User: A histidine sits on the target strand that pairs with my 94-residue minibinder. The target is a DUF2690 domain-containing protein from Cellulomonas sp. JH27-2.

Target: MLTALRALRRPGALAFCIAMALGFTIAGPTSSSYAATCTYTGCSGKDPQSYGCSSGATTVREMSYLQVHLELRYSAKCHASWMRYTKTEIMYNTADNMVFDRYISAGNVGWVHQYSIYLWTGELSGWSKMIGSDATLRVGVWNSTNSSAVGGKTASYSAS

Starting binder: MEEDGELKELDIPYKLKYEISPNGEELVLEAYLPSDLTDDKLFEAVAIILKKYTKNDKIKTAVMDAYAGNRLFRGRYVRESGFIDIEDLTKLLQ

Computed backbone of the complex, before any changes:
């Protein structure tokens, strides 16, 4: 429940805050989803909130570029990670993407953009699907036209 | 062109159809992969195949549609950046 008060996400976090705001002194069952519904590679391509992974997740890497803040989120209970973004205002004029990268050593591939979200999306906050493994990961802002790291990128992260 | 192959790194067989543009710089591929791959393995397979078929320095860009059962992943490669970009397009099949 470490992120309940930072409910920048959609209704689930809002509902959580509303339950607390009803002023009940008893710690009711505000945390109704303790168990993950997926783990490791079973989480890949799935939504972290719908699969119960966002509760108790931590930010393991983060960066800012212009009006956007990117976080690499990790769920120890799901053994899965995703990219979360928040913006101080809607951004209008860019060909840039927020990218969630995975390093693939097999086949000498290297870094791959596994999930990409347009930076100019009309949402002030959002998140990617998960990569459900202890892979080596990073987040960054990339120009889609010339494929360059215009906003930078985080240091890599590997769970364990 | 058509060929069968195996990703030795993952022990995954595949069938591939591809065409190269007249100037030799653009590569378009369709890959057919086992229907029982996990999404994680499908993602890796797409990346490895794209890397393999873009070793030729003449290829400036490549796009691959990879089918595995009812799933469709699209990989893109641009030599200028050296990056592979992958997108899950499974919804287009539904």
């Amino acid at each position: 429940m470490l992120t309940a008060l930072r409910a920048l996400r959609r209704p689930g976090a809002l509902a959580f805050c509303i339950a607390m705001a009803l002023g009940f002194t008893i710690a009711g069952p505000t945390s109704s989803s303790y168990a993950a519904t997926c783990t490791y590679t079973g989480c890949s391509g799935k939504d972290p909130q719908s699969y119960g992974c966002s509760s108790g997740a931590t930010t393991v890497r983060e960066m800012s570029y212009l009006q956007v803040h990117l976080e690499l989120r990790y769920s120890a209970k799901c053994h899965a990670s995703w990219m979360r973004y928040t913006k101080t205002e809607i951004m209008y004029n860019t060909a840039d993407n927020m990218v969630f990268d995975r390093y693939i050593s097999a086949g000498n591939v290297g870094w791959v953009h596994q999930y990409s979200i347009y930076l100019w999306t009309g949402e002030l906050s959002g998140w990617s699907k998960m990569i459900g493994s202890d892979a080596t990961l990073r987040v960054g802002v990339w120009n889609s036209t010339n494929s360059s790291a215009v906003g930078g990128k985080t240091a890599s992260y590997s769970a364990s | 062109m058509e060929e069968d192959g195996e990703l030795k790194e993952l022990d995954i067989p595949y069938k591939l159809k591809y065409e190269i543009s007249p100037n030799g710089e653009e590569l378009v591929l369709e890959a057919y992969l086992p229907s029982d791959l996990t999404d994680d393995k499908l993602f890796e397979a797409v990346a490895i195949i794209l890397k393999k078929y873009t070793k030729n320095d003449k290829i400036k860009t490549a796009v691959m549609d990879a089918y595995a059962g009812n799933r469709l992943f699209r990989g893109r490669y641009v030599r200028e950046s050296g990056f592979i970009d992958i997108e899950d397009l499974t919804k287009l099949l539904q």

How should I read your answers?

Advisor: Every structure and binding verdict here is computed, not measured. Each design is compared with the working design, the best so far.

User: Take D40L/F43Y/A47V/F83S. Binder D40 salt-bridges target R102, F43 rests on target R102, I104, V112 and Q114, A47 on V109, and F83 on W111, H113 and W142. Is my colleague right to expect poorer binding?

Advisor: Yes, predicted binding is far poorer, and no reliable pose emerges. Losing both a charge pair and an aromatic contact may contribute, but the four changes cannot be separated.

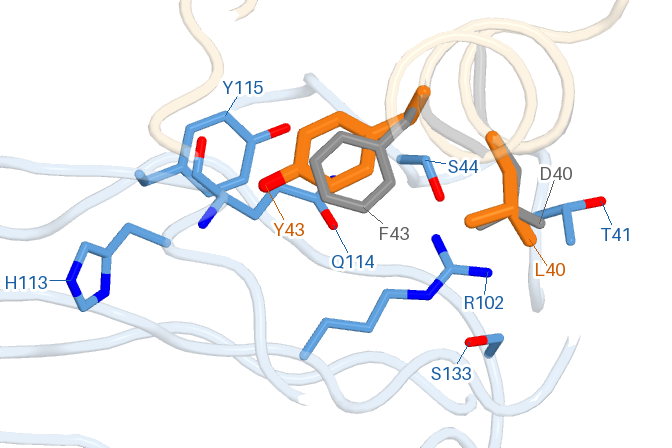
F43Y and D40L laid onto the earlier pose near target T41, R102 and Q114, with old side chains gray, new ones orange and target residues blue. In every panel, a dashed line is a polar contact in that particular model; the discussion ignores those that don't recur across predictions.

User: Does E9P/D40S/S81K strengthen the predicted hold? Binder E9 touches target G107, D40 meets T41 and R102, and S81 grazes N146 and S147.

Advisor: No, predicted binding weakens, and the binder's placement is uncertain. Serine cannot form the salt bridge, which is one possible cause.

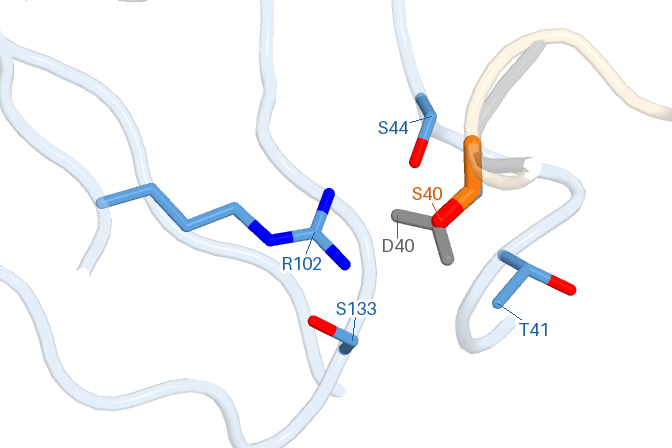
D40S laid onto the earlier pose near target T41, S44 and R102.

User: Before I order D40K/F43Y/S81T/I84L, is it expected to hurt? Besides the contacts of D40, F43 and S81, binder I84 lies against target V112 and shares a backbone hydrogen bond with H113.

Advisor: Yes, predicted binding suffers badly, with no dependable pose. Lysine would put a positive charge beside target R102, though the other changes may matter too.

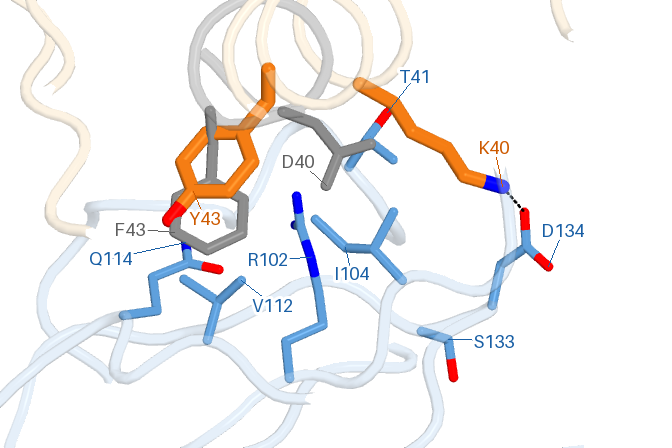
F43Y and D40K near target R102, I104 and V112.

User: Binder D85 touches target H113 and hydrogen-bonds to S116. My colleague expects D85N to bind more poorly. Do you agree?

Advisor: No, it is predicted to bind more strongly and becomes the working design. The pose shifts: N85 keeps target H113 and hydrogen-bonds to N146 instead, while binder F83 leaves target W111. A neutral polar group may suit this spot better than an acid.

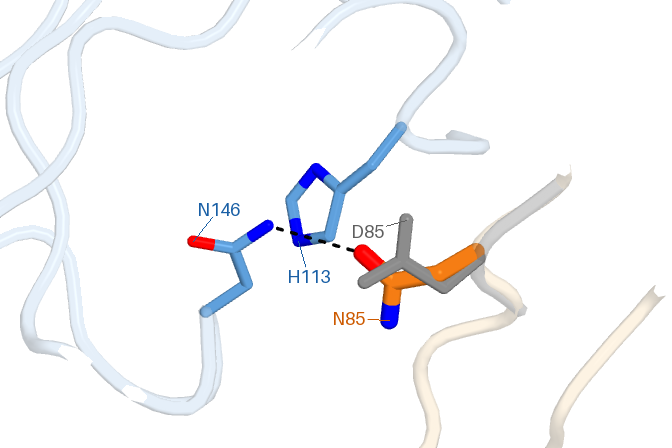
D85N near target H113 and N146, with the old binder laid onto the new pose.

User: Does E9M/K17Q/I48F/N85E tighten the modelled grip? Binder E9 and I48 touch target A106 and G107, I48 also V109, and N85 meets H113 and N146. Binder K17 has no lasting contact.

Advisor: No, predicted binding is much weaker, and no convincing pose forms. Phenylalanine may crowd the target loop, and glutamate restores a negative charge at 85, but neither is tested alone.

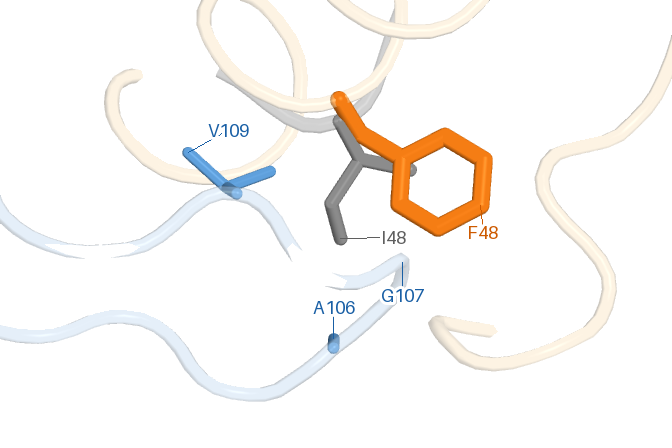
I48F near target A106, G107 and V109.

User: Would ordering V78I/I86V/L89G cost me predicted binding? Binder I86 sits on target V112 and bonds to the H113 backbone, while V78 and L89 have no steady partners.

Advisor: Yes, predicted binding suffers. V86 keeps the backbone bond but loses target V112, and binder I78 and G89 stay clear of the target. The shorter side chain may fall short, and glycine could loosen the binder's loop.

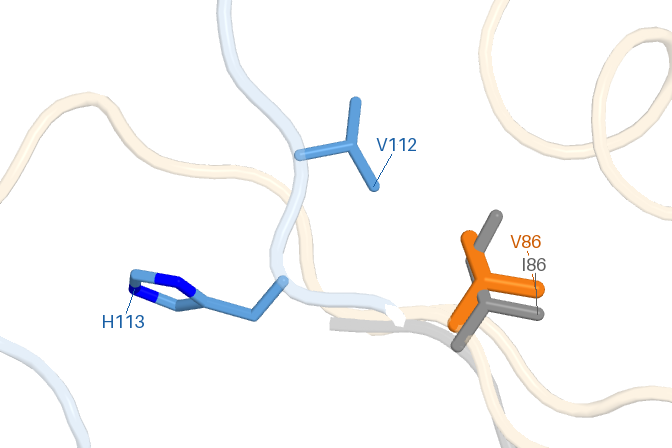
I86V near target V112 and H113.

User: And I86V alone, at that same contact with target V112 and H113? My colleague expects a poorer binder.

Advisor: The prediction agrees with your colleague. V86 only brushes target V112, H113 and Q114, and its backbone bond is gone. In this background, isoleucine's extra carbon seems to help seat the strand.

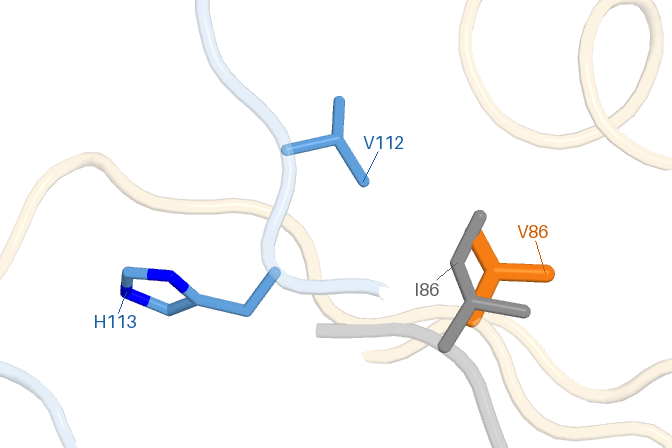
I86V near target V112 and H113.

User: Binder N85 touches target H113 and hydrogen-bonds to N146. Does N85S strengthen the predicted hold?

Advisor: No, predicted binding stays roughly level, so the working design keeps N85. Serine only grazes both partners. The bond to target N146 therefore looks dispensable, and shedding the charge may explain the earlier gain.

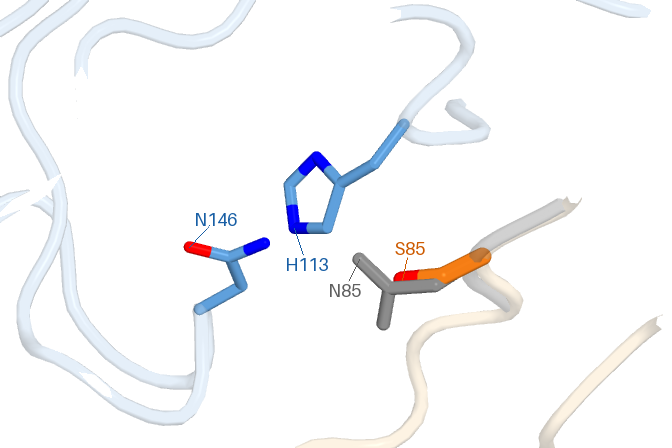
N85S near target H113 and N146.

User: Before S21R/I48T/I84L goes on the order sheet, is it expected to hurt? Binder S21 has no stable contact, I48 covers target A106, G107 and V109, and I84 meets V112 and H113.

Advisor: Yes, predicted binding drops sharply. The pose moves, T48 only skims its partners, and R21 finds none. L84 keeps its contacts, but binder I86 loses its backbone bond to target H113. New contacts elsewhere, including binder D40 with target S44, do not compensate. Small, polar threonine may cover the hydrophobic patch poorly.

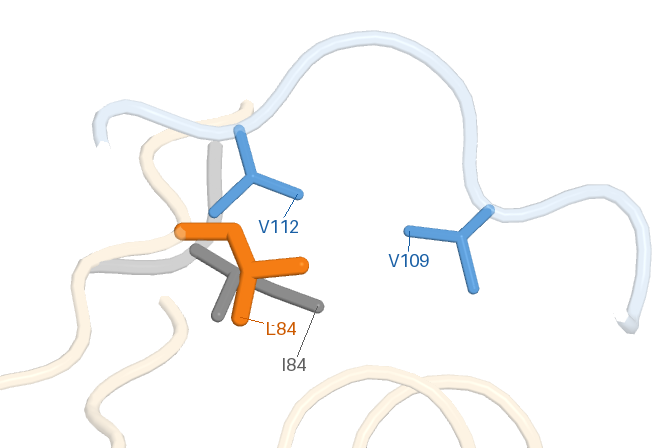
I84L near target V109 and V112, with the old binder laid onto the new pose.

User: Is my colleague right to expect poorer binding from E44L/V46T/N85S/T90S? Binder E44 salt-bridges target R102, N85 meets H113 and N146, and binder V46 and T90 have no regular contact.

Advisor: No, predicted binding is stronger, and all four changes enter the working design. L44 trades the salt bridge for packing on target I104, S85 grazes its partners, and T46 and S90 stay out of contact. Binder F43 leaves target R102, while F83 regains W111. Since N85S alone is neutral, leucine's hydrophobic contact is a plausible cause, though not isolated.

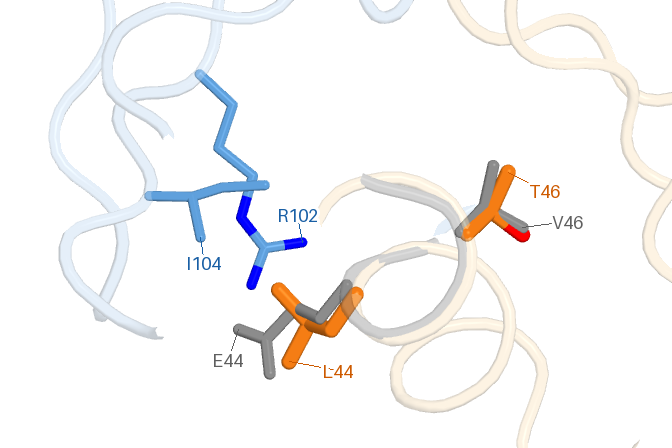
E44L and V46T near target R102 and I104.

User: Does F43L/A47I/K51Q/F83M improve the predicted hold? Binder F43 touches target I104, V112 and Q114, A47 touches V109, K51 meets N108 and V109, and F83 meets W111, H113 and W142.

Advisor: No, predicted binding is far weaker, with no trustworthy pose. Both phenylalanines go at once, and their broad rings may be hard to replace.

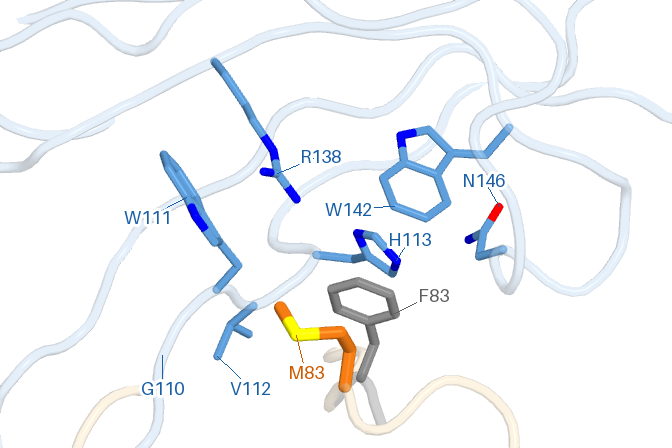
F83M laid onto the earlier pose near target W111, H113 and W142.

User: Should I expect harm if I order I20P/V78I/I86V? Binder I20 and V78 have no steady contact, and I86 meets target V112 and H113.

Advisor: No, it is predicted to help, and all three changes join the working design. V86 now keeps both the packing and the backbone bond, I78 grazes target S147, and P20 makes no contact. Binder F83 swaps target W111 for S147. Valine at 86 evidently depends on its background, and the contacts do not clearly explain the gain.

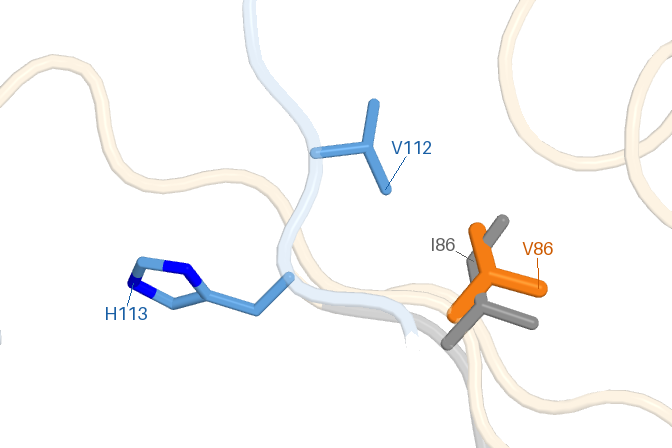
I86V near target V112 and H113.

User: My colleague expects D40N/F43P/I48M to bind more poorly. Binder D40 meets target T41 and R102, F43 covers R102, I104, V112 and Q114, and I48 touches A106 and V109. Your opinion?

Advisor: Your colleague is right: predicted binding is far poorer. N40 replaces the salt bridge with hydrogen bonds to target S44 and R102, M48 keeps its partners, and P43 retains only Q114. Binder F83 also loses target H113 and S147. Proline probably uncovers the hydrophobic patch and may distort the helix.

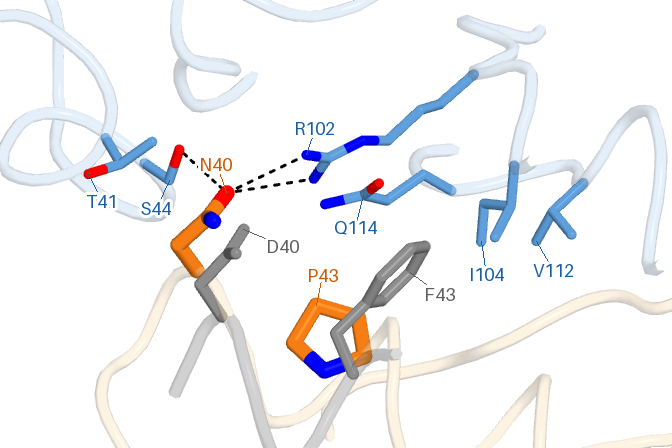
D40N and F43P near target R102, I104, V112 and Q114.

User: Binder K51 lies against target N108 and V109. Does K51L strengthen predicted binding?

Advisor: No, predicted binding weakens. Leucine keeps target V109 but loses N108. Lysine's longer chain and charged tip probably suit this polar loop edge better.

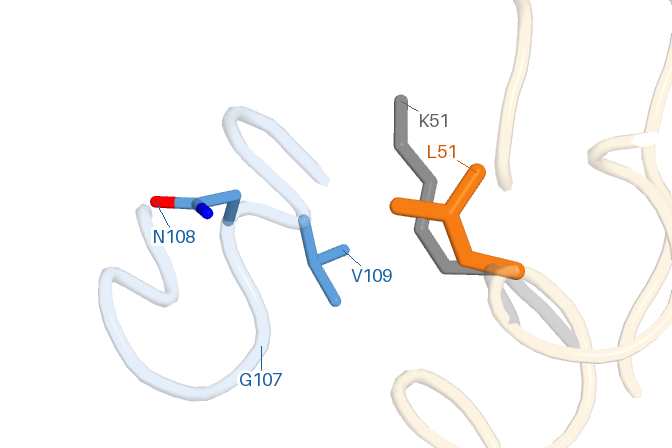
K51L near target G107, N108 and V109.

User: Binder I78 just brushes target S147. Before I order I78Y, is it expected to hurt?

Advisor: Yes, predicted binding suffers. Tyrosine still only brushes target S147, and binder S85 gains packing on H113, so the contacts do not explain the loss.

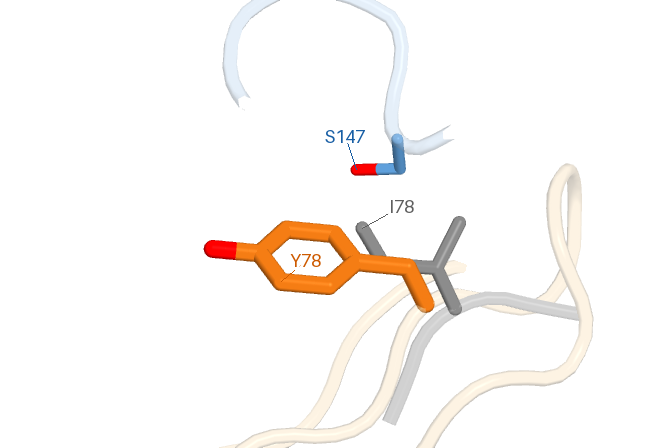
I78Y near target S147.

User: Which design comes out best, and what does this target want?

Advisor: The best carries I20P/E44L/V46T/V78I/N85S/I86V/T90S. It is predicted to bind far better than the start, with a confidently modelled interface.

Final binder: MEEDGELKELDIPYKLKYEPSPNGEELVLEAYLPSDLTDDKLFLATAIILKKYTKNDKIKTAVMDAYAGNRLFRGRYIRESGFISVEDLSKLLQ

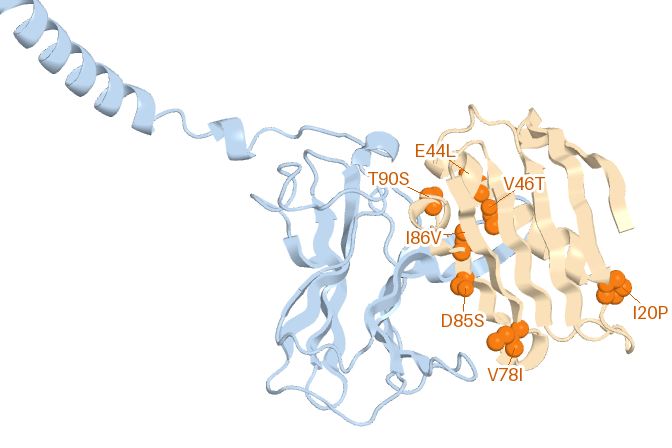
The final complex, with the target pale blue, the binder pale orange and side chains that differ from the start as orange spheres.

The predictions favor a binder strand that bonds to the target H113 backbone through positions 84 and 86, with branched hydrophobic side chains on target V112 and binder F83 against target H113 and S147. Position 85 does best neutral and polar.

On the binder helix, they favor F43, L44 and I48 over the hydrophobic surface of target I104, A106, V109 and V112. At its edges, binder D40 pairs with target R102, and binder K51 reaches target N108.

Avoid an acid at 85, leucine at 51 and tyrosine at 78, and treat valine at 86 as dependent on its surroundings. Be wary of replacing D40, F43, I48 or F83: every design that does so is predicted to bind worse, though always with other changes alongside.